The binder covered a mostly helical surface at the C-terminal end of its target, a type I restriction modification DNA specificity domain-containing protein from Actinomycetes. Nonpolar side chains shared this surface with polar and charged ones, including several arginines.

Target sequence: MRTVGSIMELKRRSVRVEPDAVYREIGLRSFGRGVFHKPSVTGQSLGTKKIFAIEAGDLLFSSVFAWEGAVARAAEAEQGRVGSHRFMTYVLDDAVADADYLRFFFLSVSGLEVLRRCSPGGAGRNKTLGIKSFHAAQIPLPPLPEQQRIARMLLTAEQISQRFGSEYEQRAEACRVSLLNAAFTGKL

The starting design was a minibinder of 68 residues: MSSSDSEDDIEIVALMLEFIAQLLKISNNPDIKSIAKKLKKFLKNGKFDDAKEAFKKFIKIVLKILKI

Predicted complex (target, then binder):
């Protein structure tokens, strides 16, 4: 067990908005569906909106939808894009943590429970992830080789799911979640 | 479409074999290992026509073994 704050660091890379520059924003889907790219906009169109740079390798959480699986990893396609202050960007300590393992953990039953506990709120869908409580939360962190084996298996399952279409994707997601929980509890 | 399907079938089967290999390394459940080895043998015998259906059936069996 390790605290979230001991294995990854919240990184806010402020960007000065210039009226004539072009910016490429990202959005983040719930339910583990990942990142999407928004149409390019000018700095003039952004006005006073605060934006932050995204780098490949970042672990991304939506501050208001993380509790329902708005969690993703930035890839090369996201390098140099920007997100609003609603994006929580984390840089991992690569010596102890695998980014895809953590992504899958936070999409698992156990990981979603952590996110929900750290996201207090009323009946609405917008439940803000509390930074202090999230960084203090304890999560299972097996040795890095074990993390990498689990992540590789789940990445492979994800790729298979993408090839089979929507009906299979739901079943592959349930299998991925169940296999991850079984691995964490030693029941595999 | 047919040559694309043939390449897709080969790639899908390779992904399935990789998944099985990783599952066999991780799992301590003899029932999961047994069914994973049966699917591995099926896929290696060159019967690609129903690889997707065989994998779906395999997943259902694994979930049943895990009581989910």
């Amino acid at each position: 067990m390790r605290t979230v704050g001991s294995i990854m660091e919240l990184k806010r890379r402020s960007v000065r908005v210039e009226p004539d520059a072009v910016y490429r924003e990202i959005g983040l889907r719930s339910f583990g569906r990942g990142v999407f790219h928004k149409p390019s906009v000018t700095g003039q169109s952004l006005g006073t909106k605060k934006i932050f740079a995204i780098e490949a390798g970042d672990l991304l959480f939506s501050s208001v939808f993380a509790w329902e699986g708005a969690v993703a990893r930035a890839a090369e396609a996201e390098q140099g894009r920007v997100g609003s202050h609603r994006f929580m960007t984390y840089v991992l300590d690569d010596a102890v943590a695998d980014a895809d393992y953590l992504r899958f953990f936070f999409l698992s039953v156990s990981g979603l429970e952590v996110l929900r506990r750290c996201s207090p709120g009323g009946a609405g869908r917008n439940k803000t992830l509390g930074i202090k409580s999230f960084h203090a939360a304890q999560i299972p962190l097996p040795p890095l080789p074990e993390q990498q084996r689990i992540a590789r298996m789940l990445l492979t399952a994800e790729q298979i799911s993408q090839r089979f279409g929507s009906e299979y994707e739901q079943r592959a997601e349930a299998c991925r979640v169940s296999l991850l929980n079984a691995a964490f509890t030693g029941k595999l | 479409m047919s040559s694309s399907d043939s390449e897709d079938d080969i790639e899908i089967v390779a992904l399935m074999l990789e998944f099985i290999a990783q599952l066999l390394k991780i799992s301590n459940n003899p029932d999961i290992k047994s069914i994973a080895k049966k699917l591995k043998k099926f896929l290696k015998n060159g019967k690609f026509d129903d690889a997707k259906e065989a994998f779906k059936k395999f997943i259902k069996i694994v979930l049943k073994i895990l009581k989910i």

All structures and outcomes here were computed, so any change in binding is a prediction and not a measurement. Each trial applied one or more replacements to the incumbent, the best design up to that point, and was compared with it. Residues numbered up to 68 belong to the binder, and those from 149 onward to the target. The starting design, which served as the first incumbent, could not be placed on the target with confidence.

Trial 1 made the replacement F19Y in the binder's first helix and ranked lower. Tyrosine kept the aromatic ring and added a hydroxyl, which generally needs water or a hydrogen-bonding partner. Neither version had a reliable position on the target, so no contacts were available to explain the drop.

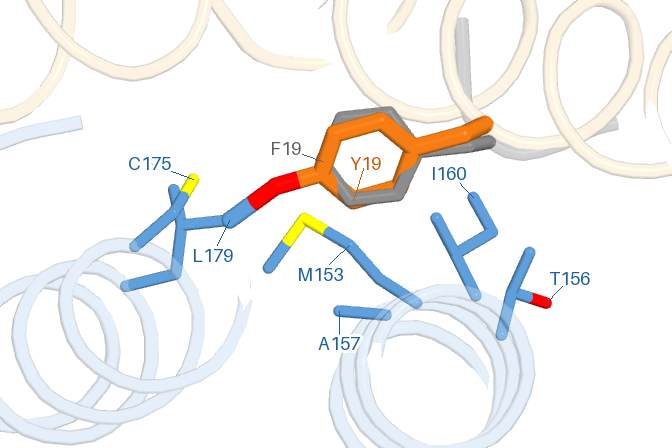
F19Y near target M153, I160 and L179, with the old side chain gray, the new one orange and the target's residues blue, as in all the close-ups. Here and below, any dashes link polar atoms that lie close in one sampled model; the discussion ignores those that don't recur across predictions.

Trial 2 combined L15M and L23F, both in the first helix, and also ranked lower. One leucine became a more flexible chain and the other a bulkier ring, while both sites stayed nonpolar. The binder's placement remained uncertain, and the effects of the two could not be separated.

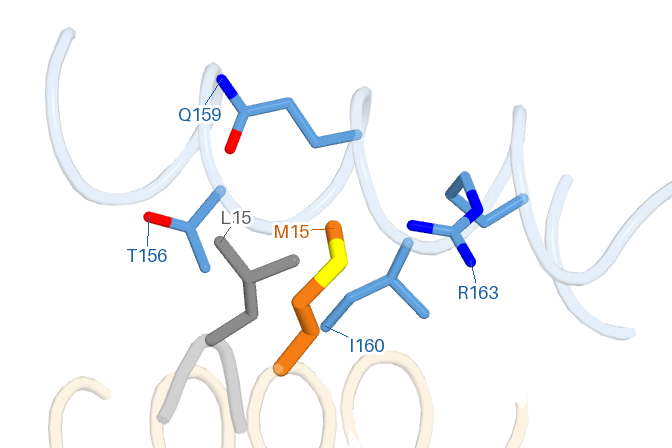
L15M with target T156, Q159, I160 and R163.

In trial 3, F19L and S27T together ranked below the incumbent. The first exchanged a ring for a smaller aliphatic side chain, and the second added a methyl group in the loop after the first helix. Again no dependable complex emerged from which to read a cause.

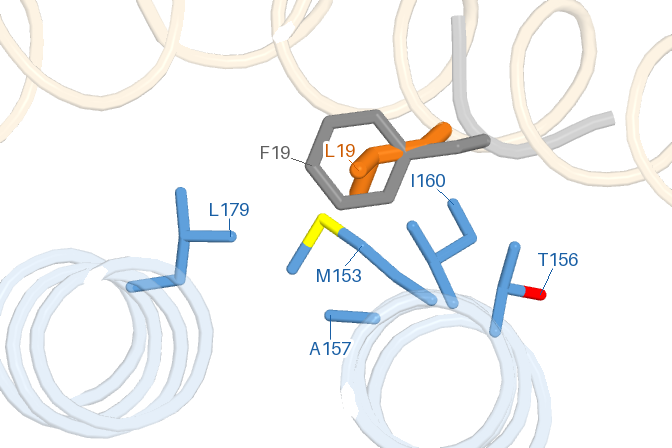
F19L beside target M153, T156, A157, I160 and L179.

Trial 4 took F19L and S27T and added I26L and L66F, and the design ranked lower. The additions moved a side-chain branch at the end of the first helix and put an aromatic ring near the end of the third. This wider rearrangement of nonpolar bulk still left the binding mode unresolved.

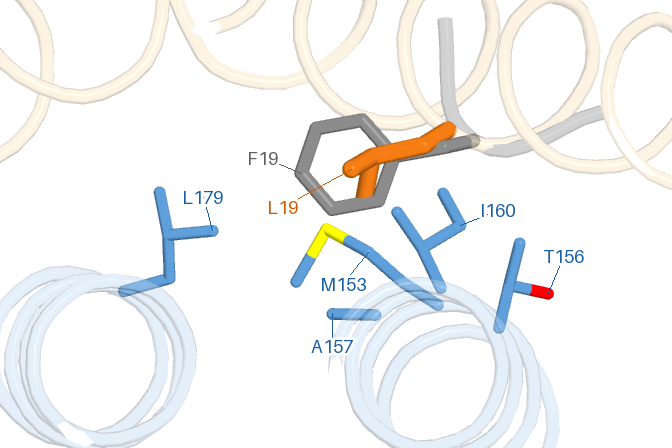
F19L and the surrounding target residues M153, T156, A157, I160 and L179.

I26Q, alone in trial 5, ranked lower. A polar amide took the place of a hydrocarbon side chain at the end of the first helix. That may have removed useful nonpolar surface, but with both complexes uncertain the idea had no contacts to support it.

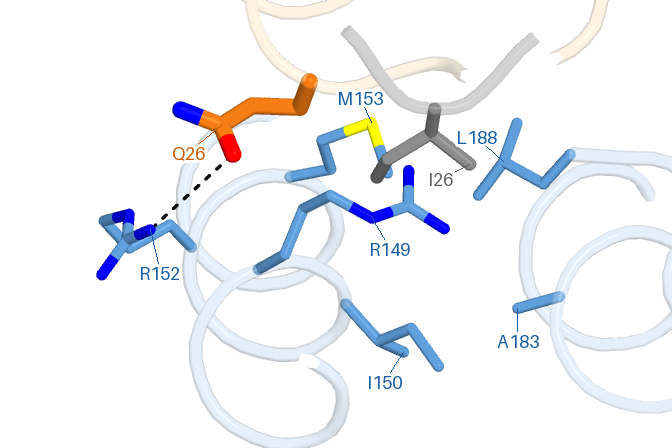
I26Q with target R149, I150, R152, M153, A183 and L188.

Trial 6 paired I12R in the first helix with I59D in the third and ranked lower. Each turned an isoleucine into a charged residue, one positive and one negative. The model again could not settle on a placement, and the starting design remained the incumbent.

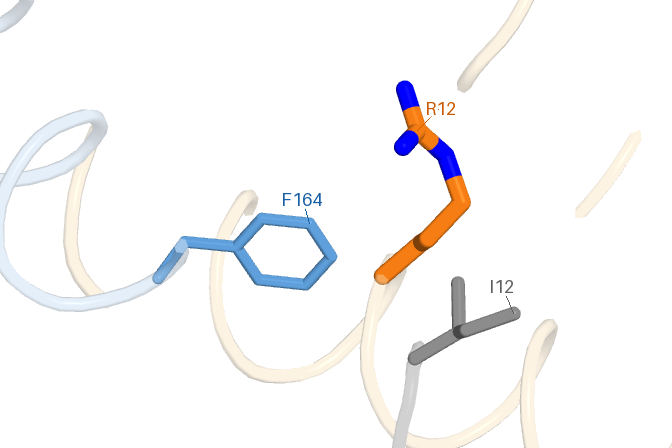
I12R near target F164, with the old binder superimposed on the variant's pose.

Trial 7 introduced I12K, E18K, F19L and L66Y, and it ranked higher. The binder now had a well-defined position, with its first and third helices against the target. In the first helix, K12 lay on target F164 and K18 on target T156, a role that the long hydrocarbon stem of lysine can fill while its charge stays in water. L19 nestled among target M153, I160 and L179, a nonpolar group well suited to leucine. In the third helix, Y66 rested against target L179, A182, K187 and L188, and its backbone formed a hydrogen bond with target S178.

No single replacement could take the credit. F19L had already appeared in two lower-ranking designs, so it was no guarantee of improvement. Tyrosine offered a broad ring and a water-compatible tip for a mixed patch, and the lysines made the first helix more positive, but their separate contributions were unknown. All four were carried forward.

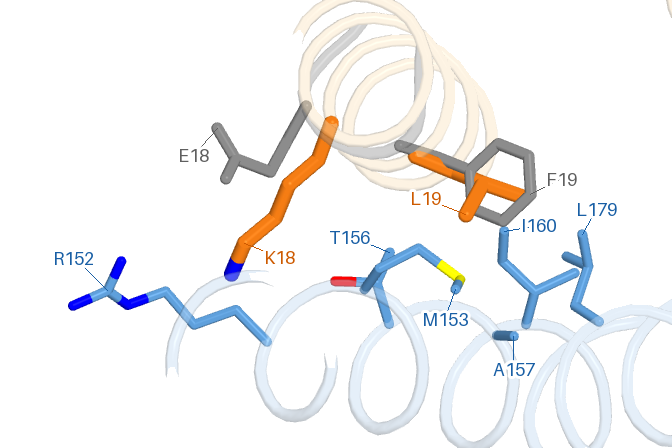
F19L and E18K against target R152, M153, T156, A157, I160 and L179.

Trial 8 shortened the binder's last side chain with I68V and ranked higher. Isoleucine had only grazed target S178 and N181, and valine kept just a faint contact with S178. A smaller nonpolar group may have been easier to accommodate at this polar edge, although such marginal contacts hardly accounted for the gain. V68 joined the incumbent.

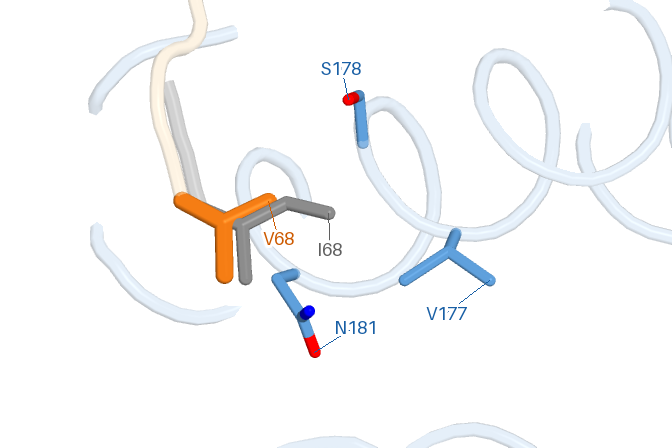
I68V next to target V177, S178 and N181.

With L19I, trial 9 ranked far lower. Leucine had fitted against target M153, I160 and L179, whereas the isoleucine variant could no longer be positioned reliably. The two side chains have the same size and similar hydrophobicity, but isoleucine branches right beside the backbone and is somewhat less favorable in a helix. Because this was the only change, it suggested that position 19 needed a particular shape as well as nonpolar character.

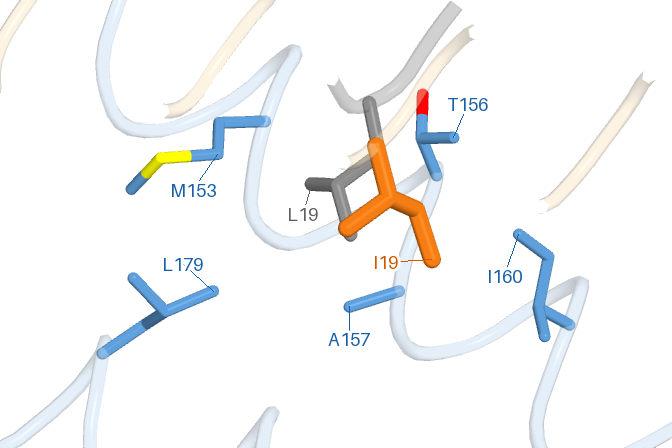
L19I among target M153, T156, A157, I160 and L179.

Trial 10 tested F55V in the third helix, and this too ranked much lower. The phenylalanine had covered target I160 and F164, and with valine the complex became uncertain. A short, branched side chain probably could not span the distance that the ring had bridged. F55 shared I160 with binder L19, so it may also have helped join the two helices into one continuous nonpolar face.

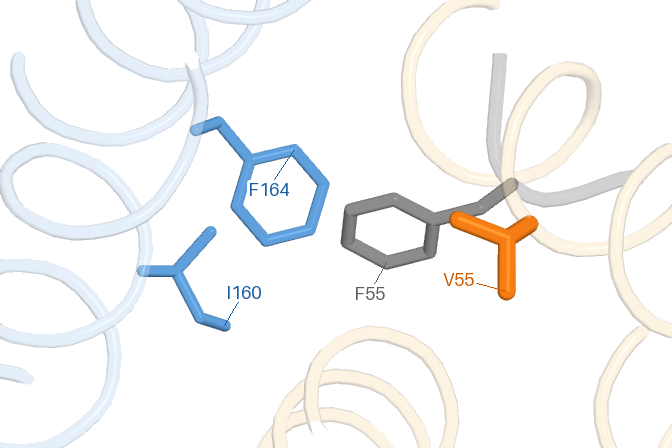
F55V opposite target I160 and F164.

K18Q and I59M, combined in trial 11, ranked well below the incumbent. K18 had leaned on target T156, and I59 on target R171 and C175. The variant had no trustworthy placement. Glutamine removed a positive charge, and methionine traded a compact branched group for a longer, flexible one. Either could have disturbed the fit, and the trial did not distinguish them.

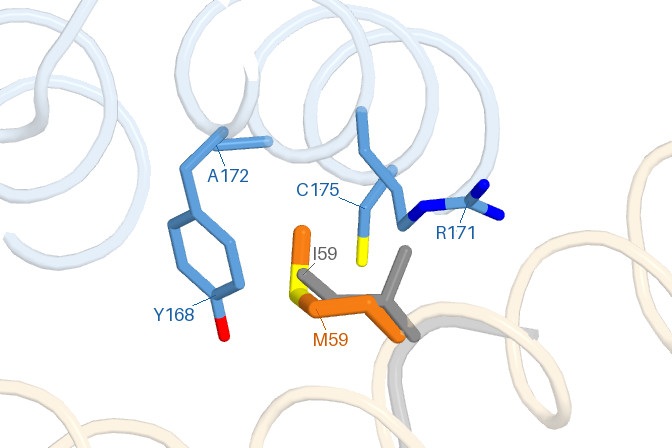
I59M with target Y168, R171, A172 and C175.

Trial 12 brought together L19M and I59N and ranked far lower. The defined binding mode disappeared, and with it the contacts of L19 with target M153, I160 and L179 and of I59 with target R171 and C175. Methionine lacked leucine's forked shape, while asparagine put a polar amide where hydrocarbon had met the target. Position 59 had now been changed in three lower-ranking designs, which hinted that isoleucine suited it, though another replacement had always been present.

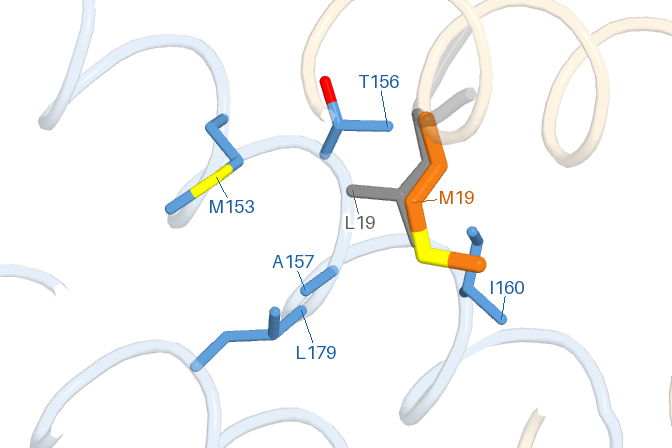
L19M beside target M153, T156, A157, I160 and L179.

In trial 13, D8E and L23G ranked much lower. D8 had formed a salt bridge with target R163, and L23 had sat against target M153 and L179. The variant's position was unresolved. Glutamate kept the negative charge at a longer reach, whereas glycine removed the whole side chain and tends to loosen a helix. L23G was therefore the likelier cause on chemical grounds, but it was not tested alone.

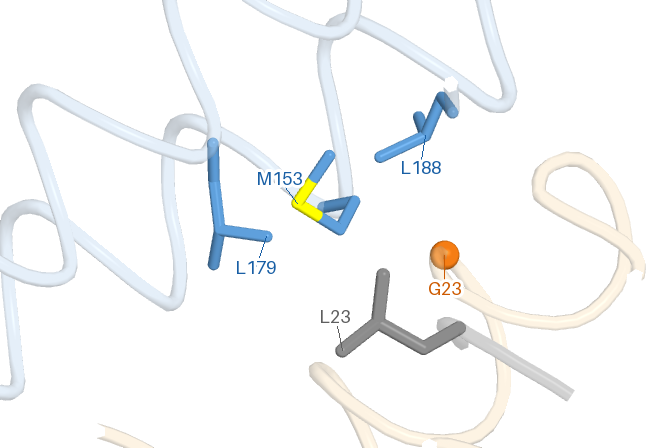
L23G near target M153, L179 and L188, with the variant overlaid on the incumbent's pose.

Trial 14 changed the far end of the first helix with Q22I and I26W, and the design ranked far lower. Q22 had touched target M153 and made hydrogen bonds to target T156 and the backbone of target R152. I26 had lain against target R149, M153 and L188. No credible placement survived the change. An isoleucine side chain cannot make glutamine's hydrogen bonds, and tryptophan may have been too large for the space at 26, so both were plausible causes.

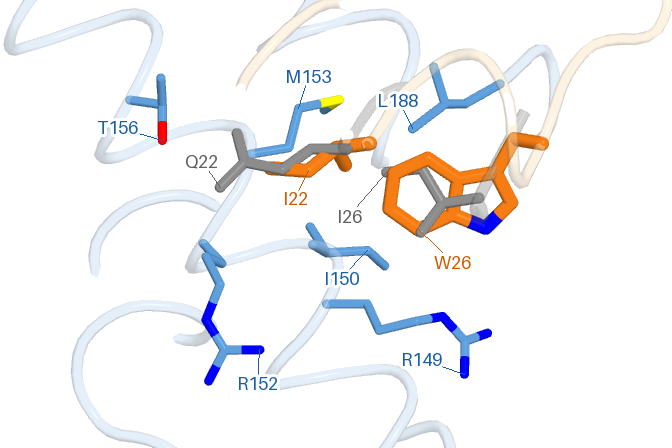
I26W and Q22I with target R149, I150, R152, M153, T156 and L188.

Trial 15 placed two leucines in the third helix, K56L and I61L, and ranked higher. K56 had rested on target Y168, but its positive charge was close to that of target R171. Leucine kept the contact with the ring and removed the like-charge pairing, a reasonable explanation for the gain. Position 61 had no consistent target contact in either form, though leucine there could have helped the binder's own helix or core.

The first helix adjusted as well. L19 gained contact with target T156 and A157, and Q22 now lay against target R152 while losing the hydrogen bond to its backbone. Binder N28 also lost a backbone-to-backbone hydrogen bond with target L188. The design advanced despite those losses, and both leucines were kept.

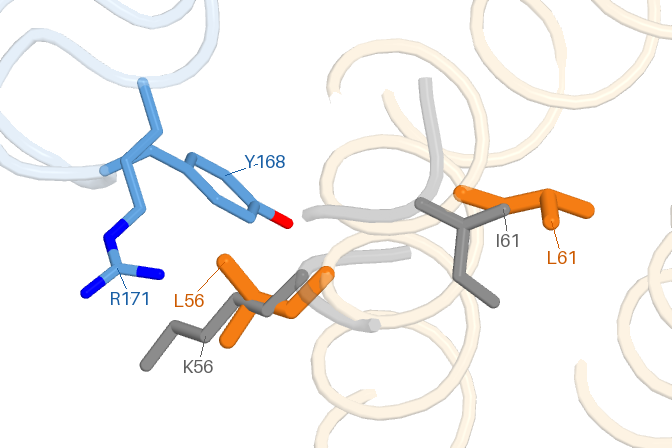
K56L and I61L, shown with target Y168 and R171.

S4N and S27T made up trial 16, which ranked higher. Position 4, near the start of the first helix, made no sustained contact with the target before or after. In the loop, threonine brushed target L188 as lightly as serine had. Elsewhere, binder L15 picked up a contact with target T156, but the altered sites themselves did not explain the improvement. S27T had been part of two lower-ranking designs on the starting sequence, so its own value remained unclear. Both replacements passed into the incumbent.

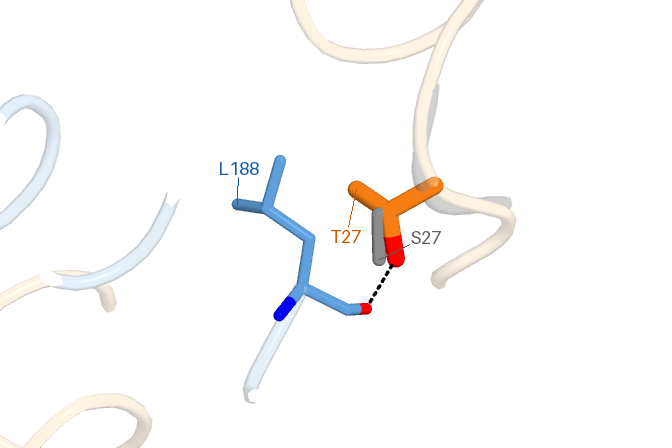
S27T beside target L188.

Trial 17 combined D8Q, L15F, L56Y and L63N and ranked far lower. All four positions had been in contact with the target: D8 in the salt bridge with R163, L15 on T156, Q159 and I160, L56 on Y168 and R171, and L63 on A174. The variant could not be placed with any certainty. It had given up a charge pair, swapped two leucines for larger rings and made a nonpolar contact polar, and the blame could not be divided among these changes.

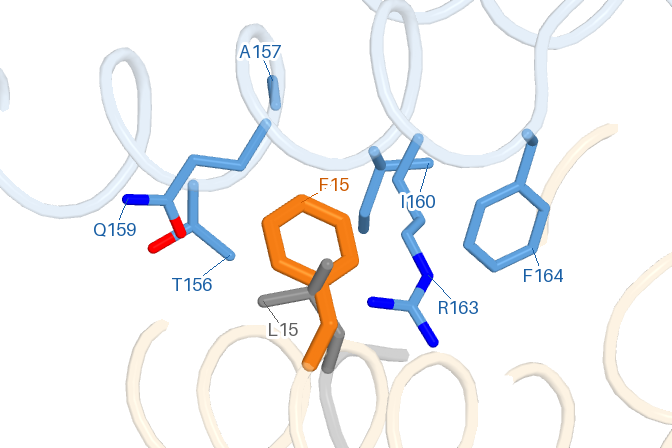
L15F with target T156, Q159, I160, R163 and F164, the variant being superimposed on the incumbent's pose.

Trial 18 made K60D and V62I in the third helix and ranked much lower. K60 had made no lasting target contact, and D60 formed a new salt bridge with target R171. I62 met target C175 and L179, just as valine had. However, binder L15 and L19 both lost contact with target T156, and the hydrogen bond from the backbone of binder K52 to target Y168 was gone. The extra carbon at 62 may have wedged the surfaces apart, or the new charge pair may have shifted the binder. In either case, adding a salt bridge was not enough to improve predicted binding.

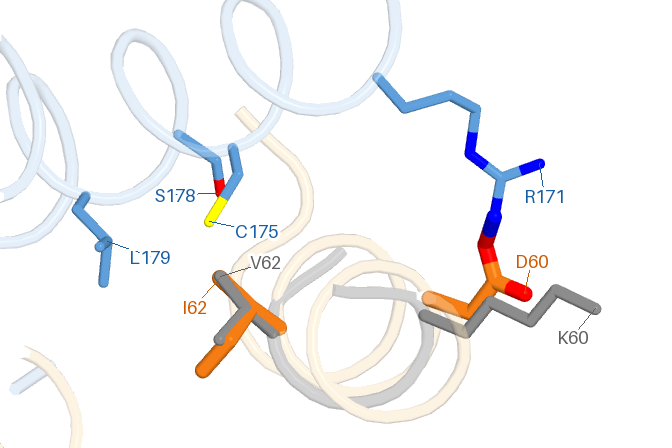
V62I and K60D with target R171, C175, S178 and L179.

The best design overall was the incumbent from trial 16, carrying S4N, I12K, E18K, F19L, S27T, K56L, I61L, L66Y and I68V. It ranked far higher than the start, and its interface was predicted with confidence.

Final sequence: MSSNDSEDDIEKVALMLKLIAQLLKITNNPDIKSIAKKLKKFLKNGKFDDAKEAFLKFIKLVLKIYKV

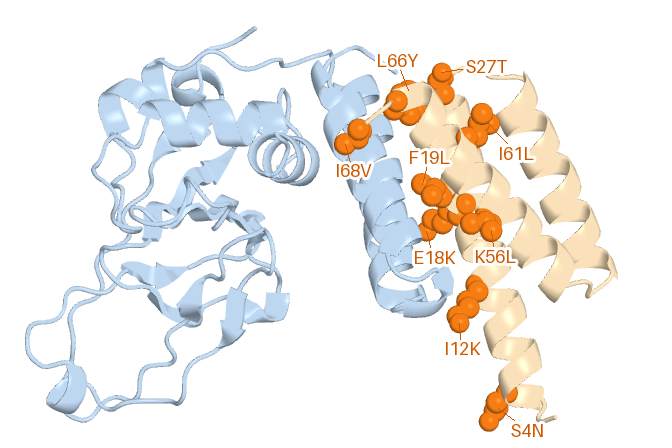
The whole final complex, with the target pale blue, the binder pale orange and the side chains that differ from the start as orange spheres.

For this target, the predictions favored two helices presenting a closely fitted nonpolar face. The clearest preferences, each supported by a single replacement, were leucine over isoleucine at binder position 19, against target M153, T156, A157, I160 and L179, and phenylalanine over valine at 55, against target I160, F164 and Y168. Around them, the favored design used medium-sized nonpolar side chains: L15, M16, L23 and I26 in the first helix, and L56, I59, V62 and L63 in the third. Y66 covered the patch from target L179 to L188, and the small V68 sat on target S178. Most of these choices rested on modelled contacts or combined replacements and were less firmly established.

Polar side chains belonged at the borders of that face. Binder D8 and E11 paired with target R163, K52 paired with target E167, and Q22 hydrogen-bonded to target T156, while K12 and K18 lay on target F164 and T156. The predictions argued against a positive charge at 56 beside target R171, and against shrinking, enlarging or adding polarity to the fitted nonpolar positions. They gave no support to gaining a salt bridge at the expense of existing contacts, and they called for caution even with conservative replacements near the center of the interface.